Interviewer: What is the target?

Designer: An Fe2OG dioxygenase domain-containing protein from bdelloid rotifers, possibly just one domain of it. The site is an exposed strand edge, flanked by helices and loops.

Interviewer: The target sequence is: MEELNFEHTAITMYGKPVSLPRLQSWFAEEGLVVKELFQKQKQHVWTAPMLKLKAQLENQLDVKFDYCLVNLYRDGNDHINFHADNEAKDIIASMTLGATRRFVIRHLSCFGKVLTRKRKPLTTPDKKEYEFSLTNGSLIVMLGDMQQYWKHSVPKEKMVKDPRINLTFRTMQDK

The starting binder is: MVRLPGHRIEPEPGISILIVIFFDDDSVIIIIIYFDEDGNEIRRVIIYPTPEERAEWSRVIEFRKLY

Predicted complex (target, then binder):
């Protein structure tokens, strides 16, 4: 945990800084020029344990990753709302360490402004949602058009008292 | 393209792919779900790796000892 150098990340809302409901860190090669995406966060150089994990994932998945975004959920009150990783239209590999947390995906049609063509509820279930309980060491890999058509979330879970770390490996888009 | 035991996964336009890999004691379970543009599940594959294939993945799970 200490080697990951977590920091509070703040965004501005209504003219005031607001801390995100989780801690973040990110890692890449020393001297790697990351486009403006992460300019407000301190970049850390890969640690030896992270390089080992990176290499093992690359070997198993037959891909190459450029950087890793790390999120710490200190307990079940930390969370992330539904979102897509818009910069990563290629493969994303995300590993869970620590406490079991729910991981939920929802298709874009589940978000409030999408109307059915028939203007009434469908007779079959039309909620396109999947949920997984990600235990320690679980791996999520998203590829193809996942980030274009699906959003994902780690919901609040009040009963979870222990921390969870998410290591999200991504590729850097070339010029 | 992603390589899994006995499977090669290459994305096609309009297809979303989710892979979930669970590690439970000595077991590894791989679930691959394919979706079309409308969010319909069009294919699901569940892989139970052989002991030899599982051994390759066990090196990945060593990382959970950090916690």
């Amino acid at each position: 945990m200490e080697e990951l150098n977590f920091e509070h990340t703040a965004i501005t809302m209504y003219g005031k800084p607001v801390s995100l409901p989780r801690l973040q860190s990110w890692f890449a090669e020393e001297g790697l020029v990351v486009k403006e995406l992460f300019q407000k966060q301190k970049q850390h150089v890969w640690t030896a344990p992270m390089l080992k994990l990176k290499a093992q994932l690359e070997n198993q998945l037959d891909v190459k990753f450029d950087y890793c975004l790390v999120n710490l959920y200190r307990d079940g009150n930390d969370h992330i709302n539904f979102h897509a990783d818009n910069e990563a239209k290629d493969i994303i590999a995300s590993m869970t360490l620590g406490a079991t947390r729910r991981f939920v995906i929802r298709h874009l049609s589940c978000f409030g402004k999408v109307l059915t063509r028939k203007r009434k509820p469908l007779t079959t279930p039309d909620k396109k949602e999947y949920e997984f309980s990600l235990t320690n060491g679980s791996l999520i890999v998203m590829l193809g058009d996942m980030q274009q058509y699906w959003k994902h979330s780690v919901p609040k879970e009040k009963m979870v008292k222990d921390p969870r770390i998410n290591l999200t490996f991504r590729t850097m888009q070339d010029k | 393209m992603v390589r899994l035991p006995g499977h090669r996964i290459e994305p096609e336009p309009g297809i979303s792919i989710l892979i979930v890999i669970f590690f439970d004691d000595d077991s590894v379970i791989i679930i691959i779900i394919y979706f079309d543009e409308d969010g319909n599940e069009i294919r699901r594959v569940i892989i139970y790796p052989t002991p030899e294939e599982r051994a390759e993945w066990s090196r990945v799970i060593e990382f959970r000892k950090l916690y």

How do they meet?

Designer: The binder's first strand pairs with the target's strand around Leu139 to Leu143, while its helix and loops cover the neighbouring surfaces. All structures and outcomes here are computed, so real binding may differ.

Interviewer: The first round is Arg3Lys. The binder's Arg3 hydrogen-bonds to the target's backbone at Asn59 and Leu61. Is the replacement favourable or unfavourable?

Designer: Neither; it looks neutral in the prediction. Lysine trades those bonds for a salt bridge with the target's Asp62, perhaps an even exchange. Arg3 stays.

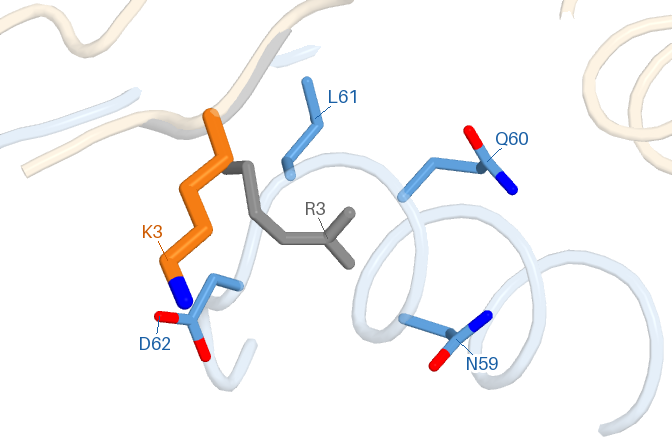
Arg3Lys near the target's Asn59 and Asp62, with the old side chain gray, the new one orange and target residues blue. Dashes in these pictures mark polar contacts in a single prediction; the discussion ignores those that don't recur across predictions.

Interviewer: The binder's Ile15 makes a backbone hydrogen bond with the target's Asp145. I'm worried Ile15Tyr might wreck binding. Should I be?

Designer: No, predicted binding hardly moves, so Ile15 stays. The ring lies against the target's Met146 and Tyr149 and hydrogen-bonds to Trp150. But the pose shifts and some packing on the target's Leu143 disappears, possibly cancelling the gain.

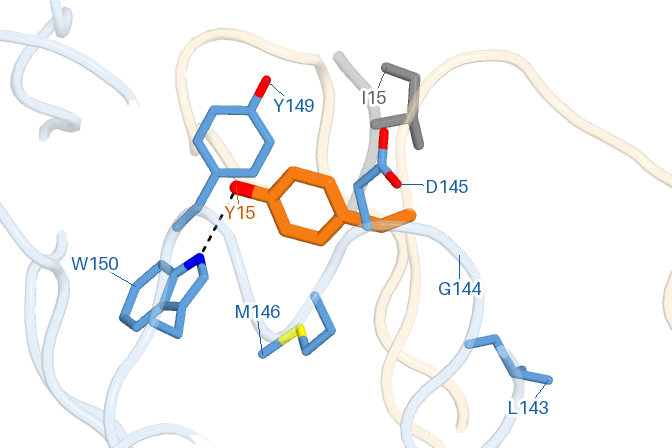
Ile15Tyr beside the target's Asp145, Met146, Tyr149 and Trp150.

Interviewer: The binder's Ile21 pairs with and rests on the target's Leu139, while its Phe22 touches the target's Phe132. Does Ile21Tyr/Phe22Thr bind less well than the best design so far?

Designer: No, just as well in the model. Tyr21 preserves the pairing and reaches the target's Gln60 and Leu61, while Thr22 only grazes its Ser138. Gain and loss may balance; neither replacement is kept.

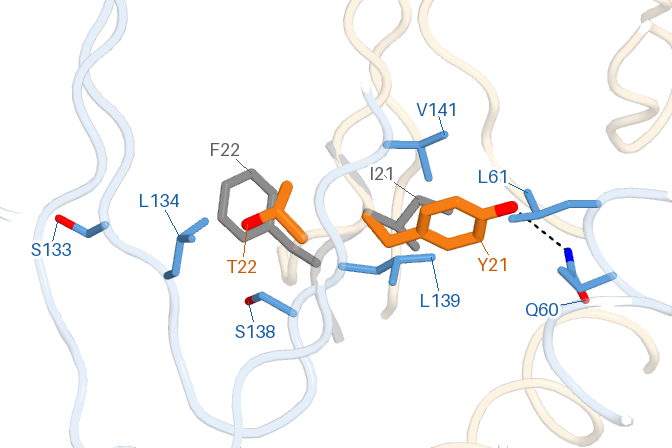
Ile21Tyr/Phe22Thr with the target's Gln60, Leu61, Ser138 and Leu139.

Interviewer: The binder's Glu37 touches the target's Tyr149 and bonds through its backbone to the target's His107. Is Glu37Lys favourable?

Designer: It is predicted to be neutral, and is dropped. Lysine keeps both contacts, which probably depend on the backbone and the side chain's carbon stem rather than its charge.

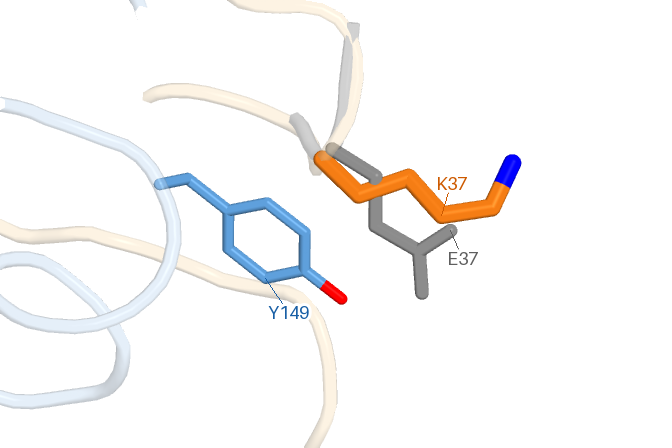
Glu37Lys beside the target's Tyr149.

Interviewer: The binder's Leu18 sits against the target's Phe132, Ile140 and Met146. Should I worry about Leu18Phe?

Designer: No, it seems to leave modelled binding alone. The ring additionally reaches the target's Phe103, Ile105 and Met142. Leucine may already cover this hydrophobic patch adequately, and it stays.

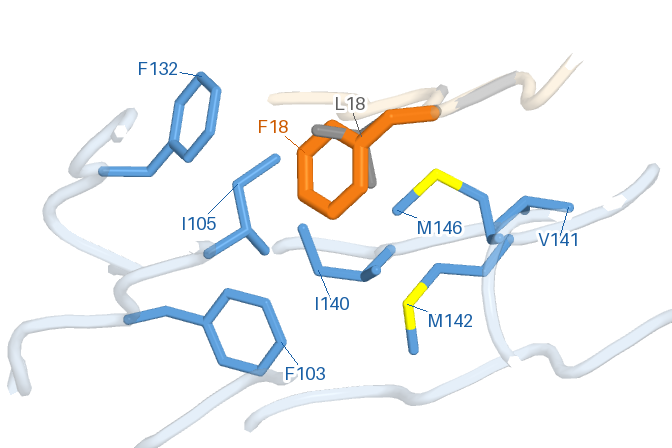
Leu18Phe among the target's Phe103, Ile105, Phe132, Ile140, Met142 and Met146.

Interviewer: The binder's Tyr67 touches the target's Met1 and Gly98. Does Tyr67Phe bind less well?

Designer: No, it is predicted to bind better, and becomes the best design so far. The ring keeps the target's Met1 and now meets its Leu97 and Ile165. Without a hydroxyl that prefers water or a bonding partner, it probably settles more easily among these greasy side chains.

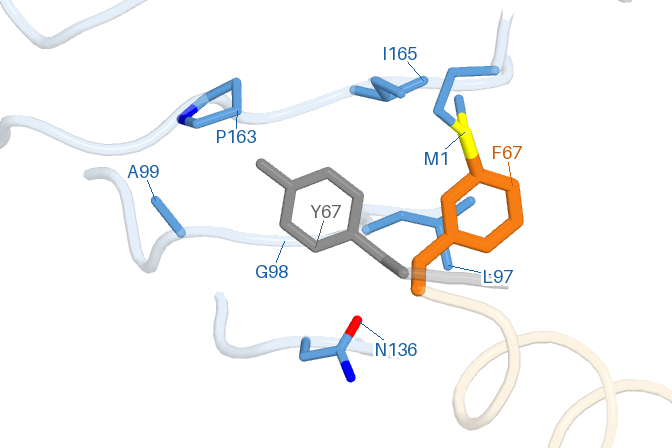
Tyr67Phe near the target's Met1, Leu97, Gly98 and Ile165.

Interviewer: In that design, the binder's Arg3 only brushes the target's Asn59, Gln60 and Asp62. Is Arg3Tyr favourable or unfavourable?

Designer: Unfavourable in the prediction, so Arg3 stays. Tyrosine lies against the target's Asp62. A rigid ring may suit this polar spot less than flexible arginine or lysine, though the contacts don't settle it.

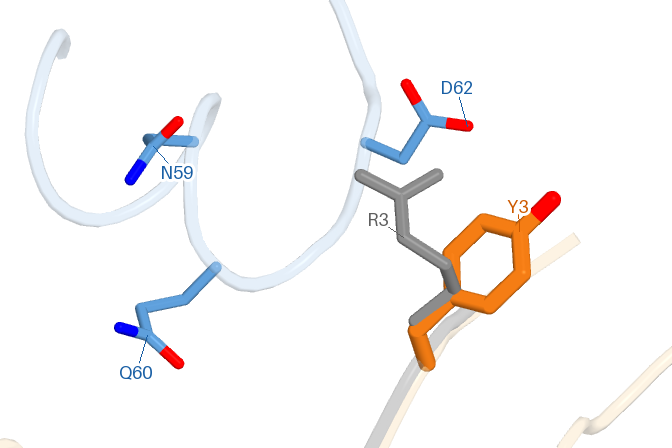
Arg3Tyr near the target's Asn59, Gln60 and Asp62.

Interviewer: The binder's Met1 skims the target's Leu61 and Asp62, and its Val2 rests on the target's Leu61 and Leu143. Could Met1Gly/Val2Pro wreck binding?

Designer: It should enhance it, the model says, and both replacements are carried forward. Gly1 makes a backbone hydrogen bond to the target's Asp62, and Pro2 keeps both leucines, although the binder's Pro11 loses its contacts. Proline may stiffen the tip in a useful shape, but neither replacement can be credited alone.

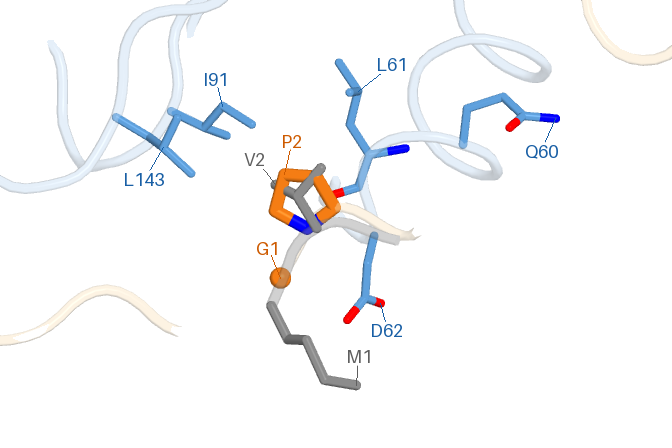
Met1Gly/Val2Pro by the target's Leu61, Asp62 and Leu143.

Interviewer: The binder's Leu4 and Glu10 have no consistent contact with the target. Does Leu4Met/Glu10Arg bind less well than the best design so far?

Designer: Yes, far less well in the prediction, and it is discarded. Met4 finds no steady partner and Arg10 just grazes the target's Asp90. The binder's Gly1 and Pro2 lose their hold, suggesting that the opening loop is disturbed.

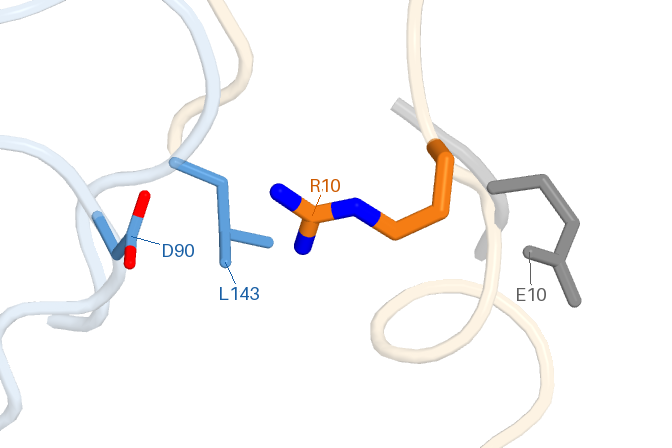
Glu10Arg near the target's Asp90 and Leu143.

Interviewer: The binder's Phe22 now leans on the target's Leu134. Is Phe22Tyr favourable?

Designer: It looks neutral in the model, so Phe22 stays. Tyrosine lightly touches the target's Phe132 to Thr135 and Ser138, and its hydroxyl seems to add nothing useful.

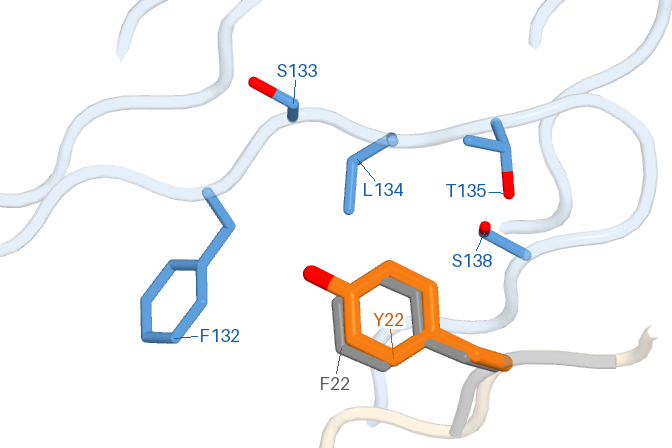
Phe22Tyr beside the target's Phe132, Leu134, Thr135 and Ser138.

Interviewer: This round combines Leu4Met/Phe22Tyr, at the binder's unengaged Leu4 and its contact with the target's Leu134. Should I worry?

Designer: No, predicted binding is about the same, and neither is kept. Met4 brushes the target's Leu61, and Tyr22 rests on Leu134 as phenylalanine does. Both conservative replacements appear tolerated.

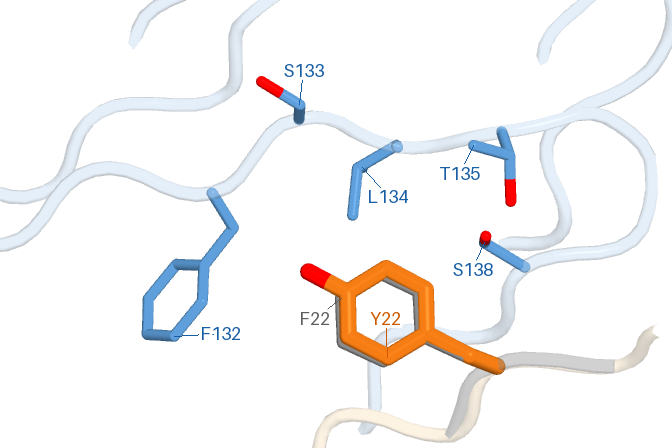
Phe22Tyr with the target's Phe132, Ser133 and Leu134.

Interviewer: Does Glu10Arg alone bind less well, given that the binder's Glu10 has no steady target partner?

Designer: Yes, predicted binding is far worse, so Glu10 stays. Arginine forms a salt bridge with the target's Asp145, yet the binder's Gly1 and Pro2 again come loose. This replacement is enough to explain the earlier paired loss. Reversing the charge may pull the loop out of position.

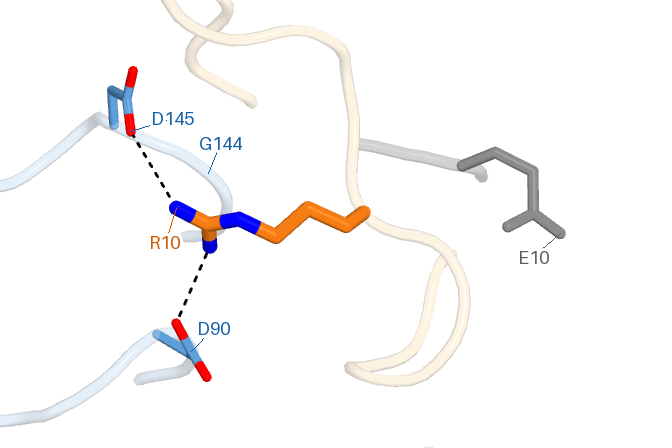
Glu10Arg near the target's Asp90, Gly144 and Asp145, with the old binder laid onto the new pose.

Interviewer: The binder's Arg3 now bonds to the target's Asn59 and Gln60 and forms a salt bridge with Asp62. Its Leu18 still covers the target's Phe132, Ile140 and Met146. Is Arg3Thr/Leu18Phe favourable or unfavourable?

Designer: Neither, by the prediction, and both are dropped. Thr3 only skims the target's Gln60, while Phe18 spreads across the hydrophobic patch as before. Since Leu18Phe looks neutral alone, arginine's bonds may contribute little.

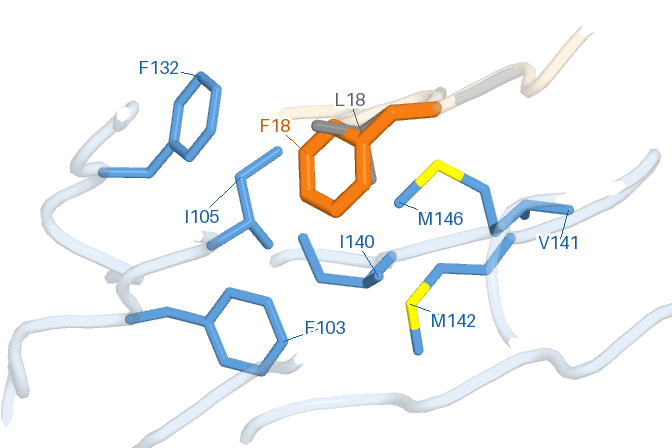
Leu18Phe against the target's Phe103, Ile105, Phe132, Ile140 and Met142.

Interviewer: The binder's Gly1 bonds to the target's Asp62, and its Trp57 lies on the target's Gln60 and Leu139. Might Gly1Tyr/Trp57Leu wreck binding?

Designer: Yes, binding is predicted to worsen sharply, so neither is kept. Tyr1 retains the backbone bond, but Leu57 no longer reaches the target's Leu139, and the binder's Glu56 loses its bonds to the target's helix. Removing the broad ring plausibly loosens the binder's helix, though Tyr1 could share the blame.

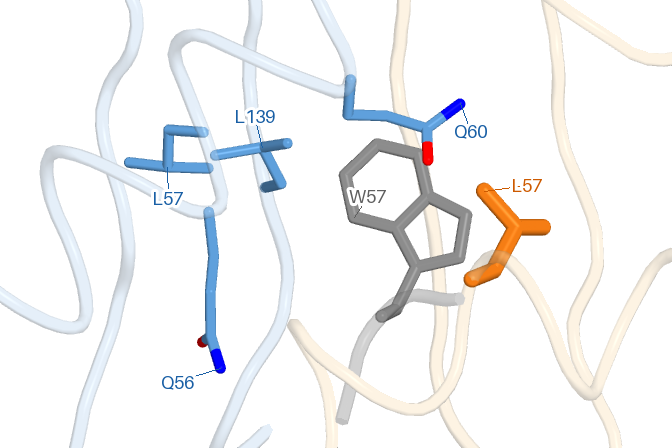
Trp57Leu near the target's Gln56, Leu57, Gln60 and Leu139.

Interviewer: The binder's Asn40 and Glu41 hydrogen-bond to the target's Lys128 and Tyr130, respectively. Does Asn40Gly/Glu41His bind less well?

Designer: Yes, much less well in the model, and it is set aside. Both bonds vanish, with Gly40 just brushing the target's Pro125. The binder's Gly14 to Ser16 also lose their bonds to the target's Asp145. The pair probably anchors this flank, but their separate roles are unresolved.

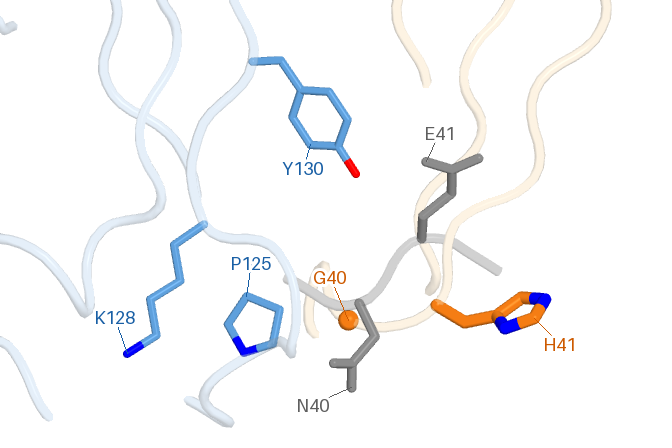
Asn40Gly/Glu41His near the target's Pro125, Lys128 and Tyr130.

Interviewer: Arg3Asp reverses the binder charge that pairs with the target's Asp62, beside the bonds to Asn59 and Gln60. Is that favourable or unfavourable?

Designer: Neither; it is predicted to be neutral, and Arg3 stays. Aspartate merely grazes the target's Gln60. The salt bridge appears dispensable, so the trouble with tyrosine is more likely its ring than its lack of charge.

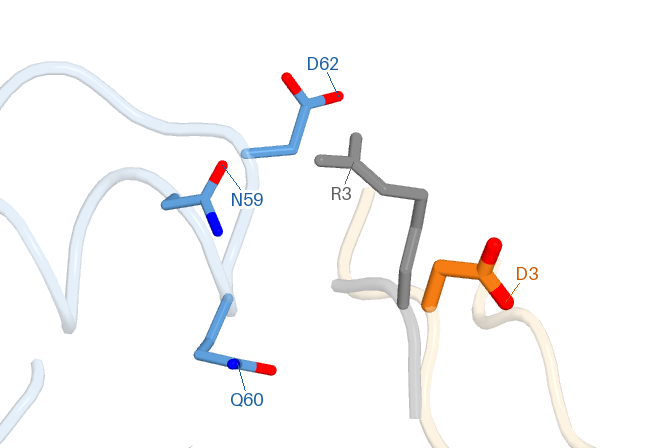
Arg3Asp beside the target's Asn59, Gln60 and Asp62.

Interviewer: The binder's Phe23 lightly touches the target's Asn136, Gly137 and Leu139. Should I worry about Phe23Trp?

Designer: Yes, predicted binding worsens, so Phe23 stays. Tryptophan presses on the target's Gly137 and hydrogen-bonds to its backbone, but the binder's Arg59 and Val60 lose bonds to the target's Gln56. The larger ring may nudge the binder's helix aside.

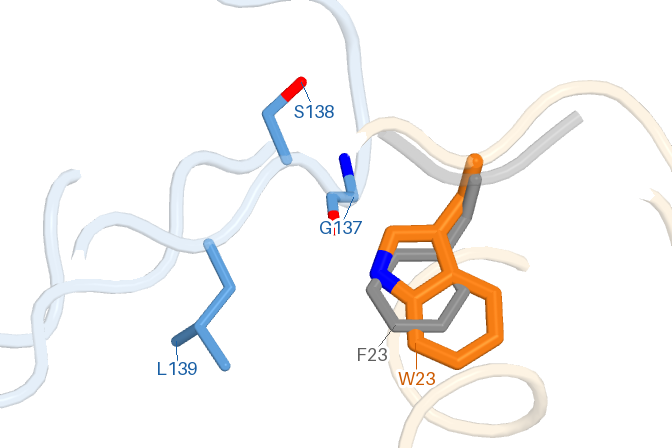
Phe23Trp by the target's Gly137, Ser138 and Leu139.

Interviewer: Which design is best overall?

Designer: The one carrying Met1Gly/Val2Pro/Tyr67Phe, predicted to bind far better than the start, with a confidently modelled interface. Its sequence is: GPRLPGHRIEPEPGISILIVIFFDDDSVIIIIIYFDEDGNEIRRVIIYPTPEERAEWSRVIEFRKLF

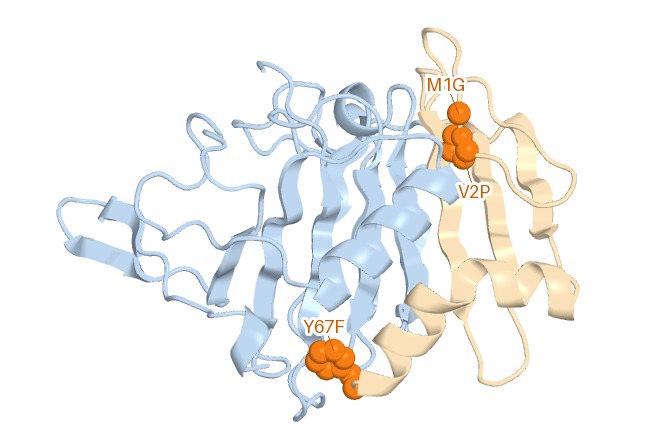
The whole final complex, with the target pale blue, the binder pale orange and side chains that differ from the start as orange spheres.

Interviewer: What does this target want from a binder?

Designer: The predictions favour a hydrophobic strand at binder positions 17 to 21, paired with the target's Leu139 to Leu143. On one flank, the binder's Phe35 covers the target's Ile105, Met146 and Trp150, while Asn40 and Glu41 supply hydrogen bonds. On the other, the binder's Trp57, Val60 and Phe63 provide hydrophobic packing, with phenylalanine preferred to tyrosine at 67. At the tip, Gly1 with Pro2 is favoured, and Glu10 is worth keeping despite having no steady target contact.

Binder positions 15, 18, 22 and 37 tolerate the alternatives tried, as does position 3, apart from tyrosine. The predictions also advise against arginine at 10, tryptophan at 23, and the pairs Gly1Tyr/Trp57Leu and Asn40Gly/Glu41His. A new contact seems to be worth little if it costs the binder an existing anchor.